# Reading an antibody interface with an HxlR-type protein

The surface this antibody Fv covers is mostly helical, mixing aromatic and charged side chains beside a short loop. It belongs to an HTH hxlR-type domain-containing protein from the Bacteroidota/Chlorobiota group.

Target: MKKKVFIDQKPLHCPSQLRAIHDTMDILSGKWKITIIGCLSFGDKRFMDLMREVKGIGSKMLSKELHELEINGLISRTVQPTKPVTVEYALTAYGKTLRPILWEMADWGQHHRVKVKATFNGEVDNG

Starting design: VH: QVQLQQSGPRLVRPSQTLSLTCAISGDSSSSSTDHWSWIRQSPSRGLEWLGRTSLRRFIVNYYAVSVKSRITVNPDTSRNQFTLQLNSVTPEDTALYYCARQVFIDFGLPVFDYWGQGTLVTVSS VL: QSALTQPASVSGSPGQSITISCTGTSSDFGGIFVASWYQQHPDKAPKVLLYDNNKRASGVSSRFSGSKSGNTASLTISGLQAEDQADYHCSSITPSRLHVFGGGTKLTVL

Predicted starting complex, target first:
Amino acid sequence: MKKKVFIDQKPLHCPSQLRAIHDTMDILSGKWKITIIGCLSFGDKRFMDLMREVKGIGSKMLSKELHELEINGLISRTVQPTKPVTVEYALTAYGKTLRPILWEMADWGQHHRVKVKATFNGEVDNG
Amino acid sequence: QVQLQQSGPRLVRPSQTLSLTCAISGDSSSSSTDHWSWIRQSPSRGLEWLGRTSLRRFIVNYYAVSVKSRITVNPDTSRNQFTLQLNSVTPEDTALYYCARQVFIDFGLPVFDYWGQGTLVTVSS
Amino acid sequence: QSALTQPASVSGSPGQSITISCTGTSSDFGGIFVASWYQQHPDKAPKVLLYDNNKRASGVSSRFSGSKSGNTASLTISGLQAEDQADYHCSSITPSRLHVFGGGTKLTVL
Repeated sequence: MKKKVFIDQKPLHCPSQLRAIHDTMDILSGKWKITIIGCLSFGDKRFMDLMREVKGIGSKMLSKELHELEINGLISRTVQPTKPVTVEYALTAYGKTLRPILWEMADWGQHHRVKVKATFNGEVDNG
Repeated sequence: QVQLQQSGPRLVRPSQTLSLTCAISGDSSSSSTDHWSWIRQSPSRGLEWLGRTSLRRFIVNYYAVSVKSRITVNPDTSRNQFTLQLNSVTPEDTALYYCARQVFIDFGLPVFDYWGQGTLVTVSS
Repeated sequence: QSALTQPASVSGSPGQSITISCTGTSSDFGGIFVASWYQQHPDKAPKVLLYDNNKRASGVSSRFSGSKSGNTASLTISGLQAEDQADYHCSSITPSRLHVFGGGTKLTVL
């Protein structure tokens, strides 16, 4: 089972695309990172905004995940000159390149949900 | 360049179904350009997004809450076109109807970069 | 009623700068949204000006600029010209991937 996930590279395009997909999943897999990136796709957020929107995350875990995303160049952290001082998180230009990918993942997930409902209810999937 | 050509009746009676077709030419096959919407415009409500479909890979439909119970957007991949069906129309559905391509420009959130010529549909006895 | 509120009209003289606001409600966007802006001349389809709050679409003059503070986005047109007379629409996308438009703003160049 696990051996079938790690395919040796070949001259055909299929093996190199599978490796590239795995590289993507090294960033997007896990419990929290994809959700954090998704929230930031719709605007900059303060730490407490993310605590509310990323359901179930604890503050220590959110701080750790944000630090890792920042180190990987996907988000930026900006101290705002407000009173009291606020910190905002945003996708970097590099992080924004994930927006179309997340959009397609969400569209496929919505399509799949409709298909599962239609199959469960005995209805024909319309696509 | 991409062109969107609309067709369909300009007069529809109340309680009937409004049906419009948008034919696409000059299009690239990129997945980032496979999202197609209907948008209408009236003096009282301005621009109003109605719904979106995809054409080439799998059907994904999103509809505005205000029309969700009455609207269907159907892709026709073989003819490279998509249709709007809006059931049970009233005079409040009188509007200038546009089809449009949804696109990601430089990884921003999607916008509509190419629009059809517009079809003024009047709902009247 | 739209979830994005714009003034119905604004006016300015050639050479002046004007700003058009677009304010989102907290019910649809959590108080924060990403704005796009469209220009529409009479009898024509809208044309995208700005996306992602402040980025100009291809071919759009640098006289058009955008900003965002809190739940209000702004379109600024500097050095007004006669051809800027048009309707201006803001737009955004909800987290449910639904598009919304503001009510539109008619700009008159005096």

All structures and binding effects here are computed, not measured. Binder residues are marked heavy or light and numbered sequentially along each chain. Each variant is compared with the baseline, the best design so far.

## 1. Heavy P110V

What verdict would you give heavy P110V?

Result: Strongly unfavourable; predicted binding falls sharply. Heavy Pro110 in CDR-H3 rests against target Trp103. The variant cannot be placed reliably, but proline's ring may both fit the indole and shape the loop.

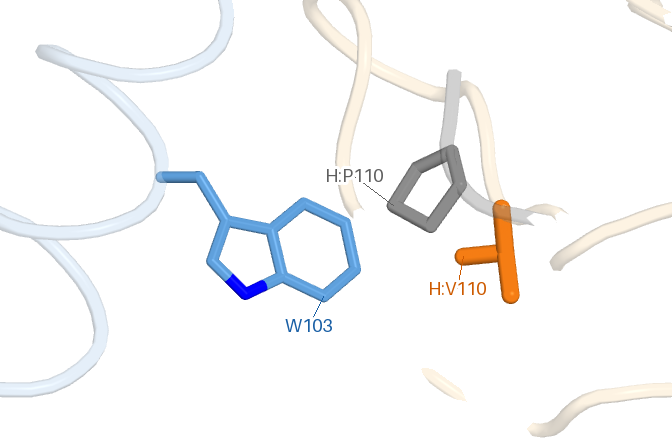
Heavy P110V overlaid on the baseline pose, with the old side chain gray, the new one orange and target Trp103 blue. Here and below, any dashes link polar atoms that lie close in one sampled model; the description keeps to bonds found in a majority of the models.

## 2. Heavy H35Y + F58S + I59G

Before you order heavy H35Y + F58S + I59G, does it hurt binding?

Result: Yes, predicted binding suffers. In the baseline, heavy His35 hydrogen-bonds to target Asp107, heavy Phe58 covers target Asp107, Trp108 and His111, and the heavy Ile59 backbone bonds to that histidine. The variant's pose is uncertain, and no single replacement can be blamed.

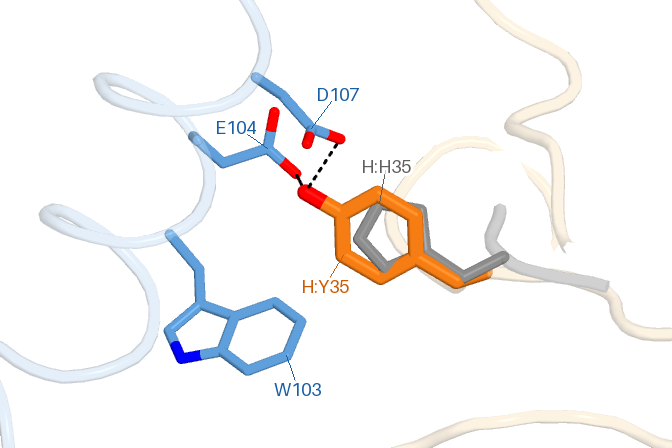
Heavy H35Y near target Trp103, Glu104 and Asp107.

## 3. Light R97K

True or false: with light R97K, the binder no longer binds as well as the baseline.

Result: True, it is predicted to bind less well. Light Arg97 in CDR-L3 lies against target Trp103. No dependable pose emerges, but since lysine keeps the charge, arginine's reach or flat guanidinium group probably matters.

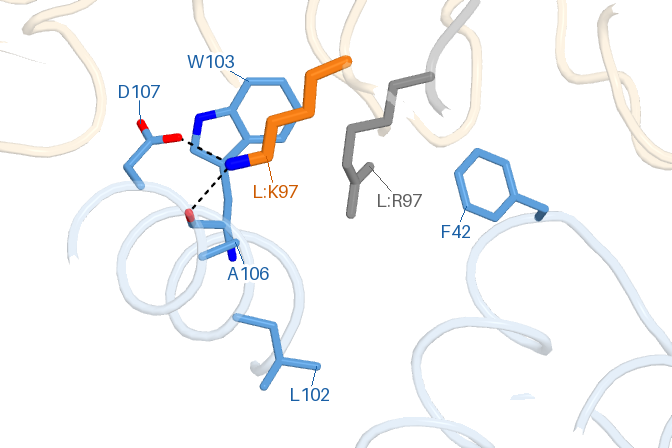
Light R97K near target Phe42, Trp103 and Asp107.

## 4. Heavy F58I + heavy P110M + light R97L

Is this binder improved by heavy F58I + heavy P110M + light R97L?

Result: It appears not; computed binding worsens greatly. Heavy Pro110 and light Arg97 both meet target Trp103, while heavy Phe58 covers the same helix further along. Disturbed packing is plausible, though the new arrangement is unresolved.

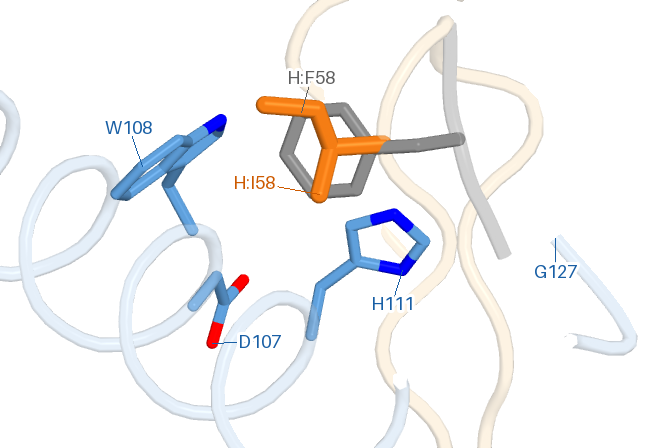
Heavy F58I overlaid on the baseline pose near target Asp107, Trp108 and His111.

## 5. Heavy F107V

How would heavy F107V change the interaction?

Result: It is predicted to weaken it greatly. Heavy Phe107 in CDR-H3 sits over target Thr97 and Pro100, its backbone bonding to target Arg99. Valine may be too short to span this patch, although no trustworthy pose shows that.

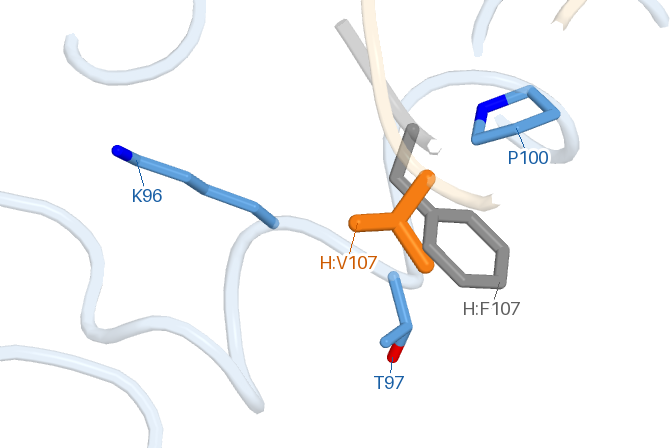
Heavy F107V near target Lys96, Thr97 and Pro100.

## 6. Heavy R52M

Does binding get worse or better with heavy R52M?

Result: Most likely better, by prediction, and this becomes the baseline. Heavy Arg52 in CDR-H2 gives up a salt bridge to target Asp107, and methionine makes no lasting contact. That aspartate also loses its hydrogen bond from heavy Tyr62 but now pairs with light Arg97, perhaps a better-placed partner.

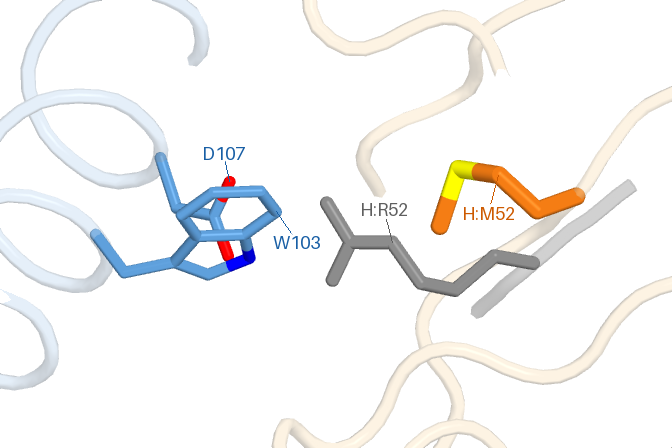
Heavy R52M near target Trp103 and Asp107.

## 7. Heavy F58T

What is your verdict on heavy F58T?

Result: Unfavourable; modelled binding goes down. At this CDR-H2 position, threonine still reaches target His111 but not Asp107 or Trp108. New hydrogen bonds from heavy Tyr62 and light Arg97 apparently cannot make up for the broad aromatic ring.

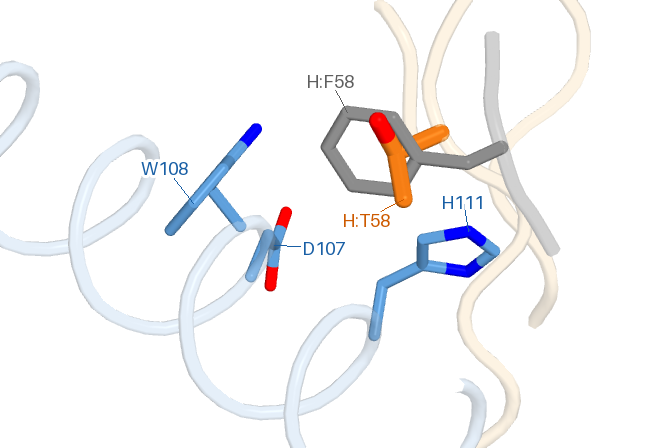
Heavy F58T near target Asp107, Trp108 and His111.

## 8. Heavy S54R

Before heavy S54R goes on the order sheet, does it hurt binding?

Result: No, it is predicted to help, and it joins the baseline. Heavy Ser54 in CDR-H2 has no consistent contact, whereas arginine forms salt bridges with target Glu104 and Asp107. A long, positive side chain seems to suit this acidic helix face. Heavy Tyr62 also regains its hydrogen bond.

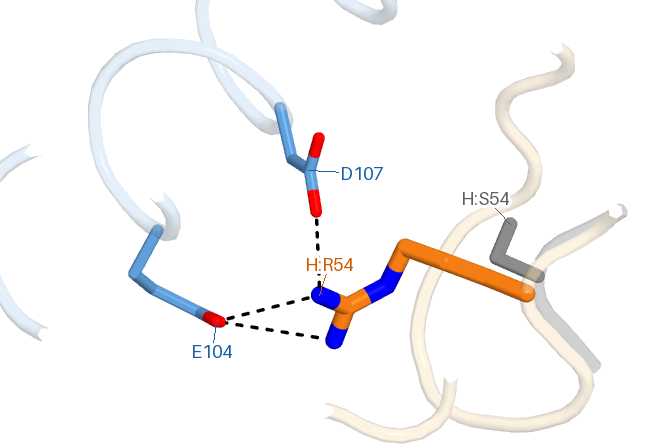
Heavy S54R near target Glu104 and Asp107.

## 9. Heavy H35Y + light I32S + light K55E

True or false: heavy H35Y + light I32S + light K55E binds less well than the baseline.

Result: False; predicted binding improves, and all three carry forward. Heavy Tyr35 in CDR-H1 keeps histidine's contacts with target Trp103 and Asp107 and adds packing against the aspartate. Light Ser32 loses isoleucine's packing and backbone bond with target Asp44, and light position 55 engages nothing steadily either way. Hydrogen bonds from heavy Ile59 and Tyr62 disappear. Tyrosine may contribute, but it is never tested alone and also appears in unfavourable variant 2.

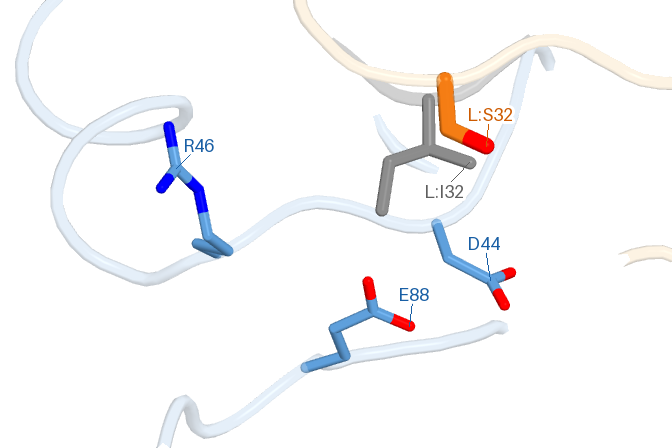
Light I32S near target Asp44, Arg46 and Glu88.

## 10. Light R97Q

Does light R97Q improve this binder?

Result: It appears not; predicted binding is far worse. Light Arg97 now touches target Phe42 and Trp103 and pairs with Asp107. The shorter, neutral glutamine holds none of these. Light-chain backbone bonds to target Lys45 also vanish, suggesting wider loosening.

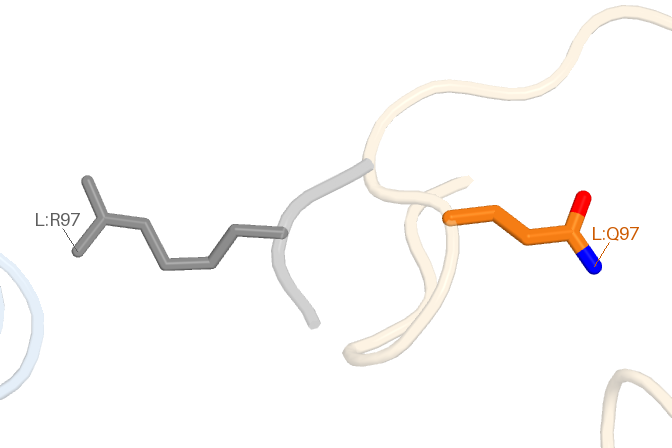
Light R97Q, with the old binder overlaid on the new pose and no target residue close enough to draw.

## 11. Heavy R54Q + heavy F104I + light S32G

How would heavy R54Q + heavy F104I + light S32G alter the interaction?

Result: It would weaken it severely, as modelled. Heavy Gln54 trades the salt bridges for a hydrogen bond to target Asp107. Heavy Phe104 in CDR-H3 covers target Arg99, Pro100 and Trp103, while isoleucine only grazes the tryptophan. Light position 32 stays marginal. Lost charge and lost aromatic surface could both matter.

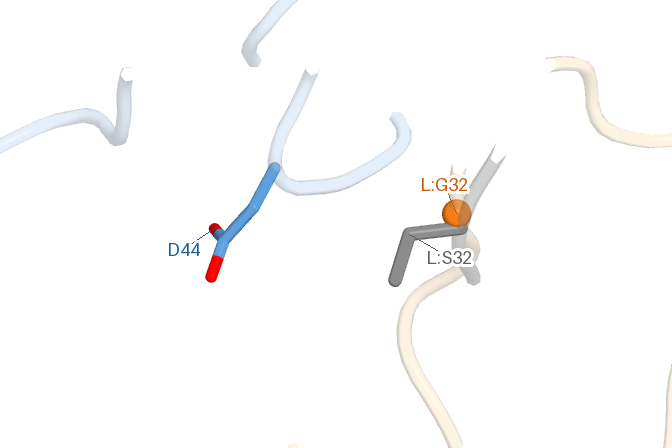
Light S32G near target Asp44.

## 12. Light G30Y + F33Y + R97I

Is binding worse or better with light G30Y + F33Y + R97I?

Result: Much worse, the prediction suggests. In CDR-L1, light Tyr30 lacks glycine's backbone bond to target Lys45, and light position 33 remains peripheral. Light Ile97 loses all of arginine's contacts, echoing variant 10, though its share is not isolated.

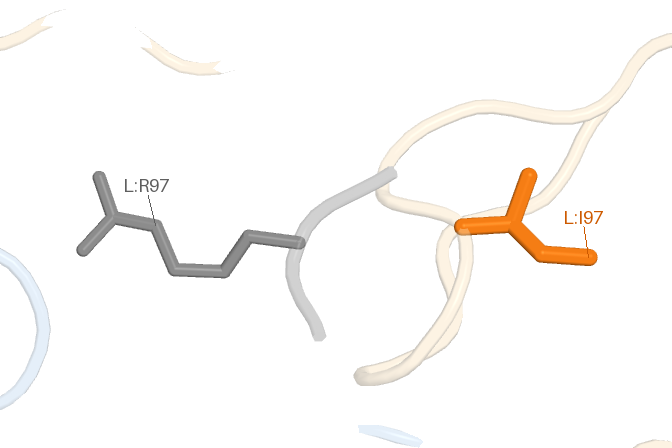
Light R97I, with the old binder overlaid on the new pose and no target residue within drawing range.

## 13. Heavy M52R

What verdict does heavy M52R earn?

Result: Neutral; computed binding is about flat, so methionine stays. The restored arginine leans on target Trp103, which methionine does not, but its former salt bridge does not return. The effect of this position seems to depend on its neighbours, now that heavy Arg54 and light Arg97 pair with target Asp107.

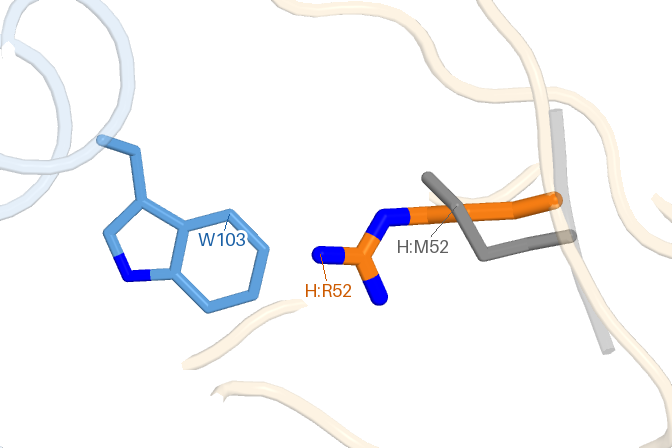
Heavy M52R near target Trp103.

## 14. Heavy T33S + V60P + F107D

Before ordering heavy T33S + V60P + F107D, should you expect it to hurt binding?

Result: Yes, predicted binding suffers badly. Heavy position 33 remains without steady contact, and heavy position 60 shifts from target Asp107 to Gln110. Aspartate at heavy 107 keeps the backbone bond but loses target Pro100. Together with variant 5, this suggests a need for the ring, though proline may also distort CDR-H2, where heavy Phe58 loses packing.

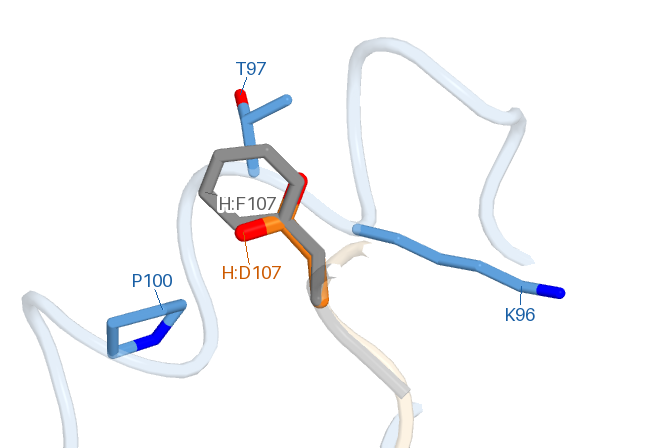
Heavy F107D near target Lys96, Thr97 and Pro100.

## 15. Heavy R57K + heavy L109F + light P95L

True or false: heavy R57K + heavy L109F + light P95L falls short of the baseline.

Result: True, it is expected to bind less well. Heavy Lys57 keeps the salt bridge to target Glu104. Light Leu95 and heavy Phe109 still meet target Phe42, but the latter loses target Arg99. Light Ile93 and Arg97 come away from target Phe42, possibly through crowding.

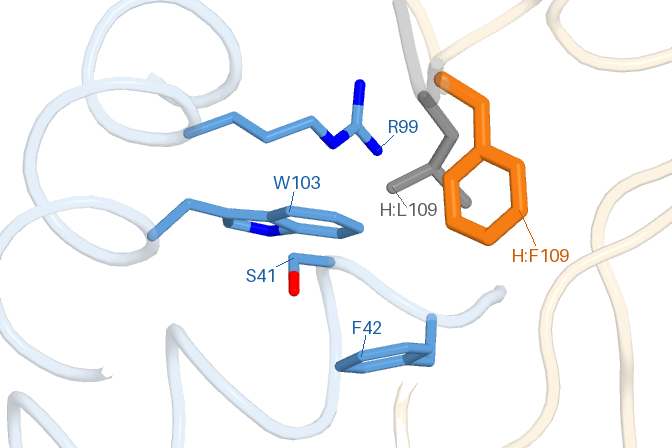
Heavy L109F near target Ser41, Phe42, Arg99 and Trp103.

## What the target wants

The best design is variant 9, predicted to bind far better than the start, with a confidently modelled interface. It carries heavy H35Y + R52M + S54R and light I32S + K55E.

Final design: VH: QVQLQQSGPRLVRPSQTLSLTCAISGDSSSSSTDYWSWIRQSPSRGLEWLGMTRLRRFIVNYYAVSVKSRITVNPDTSRNQFTLQLNSVTPEDTALYYCARQVFIDFGLPVFDYWGQGTLVTVSS VL: QSALTQPASVSGSPGQSITISCTGTSSDFGGSFVASWYQQHPDKAPKVLLYDNNERASGVSSRFSGSKSGNTASLTISGLQAEDQADYHCSSITPSRLHVFGGGTKLTVL

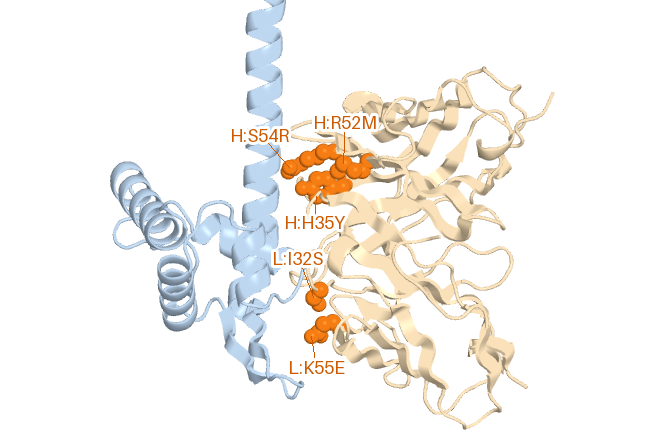
The final complex, with the target pale blue, the binder pale orange and side chains that differ from the start as orange spheres.

The predictions favour arginine at heavy 54, facing target Glu104 and Asp107, and at light 97, where it combines charge pairing with packing against target Phe42 and Trp103. They also favour rings along the helical surface: heavy Phe58, Phe107 and Pro110, with heavy Tyr35 and Phe104 supported only by combined replacements.

On this evidence, avoid shrinking those aromatics, exchanging the proline, or treating lysine as equivalent to light Arg97. As heavy position 52 suggests, a salt bridge alone does not guarantee better predicted binding.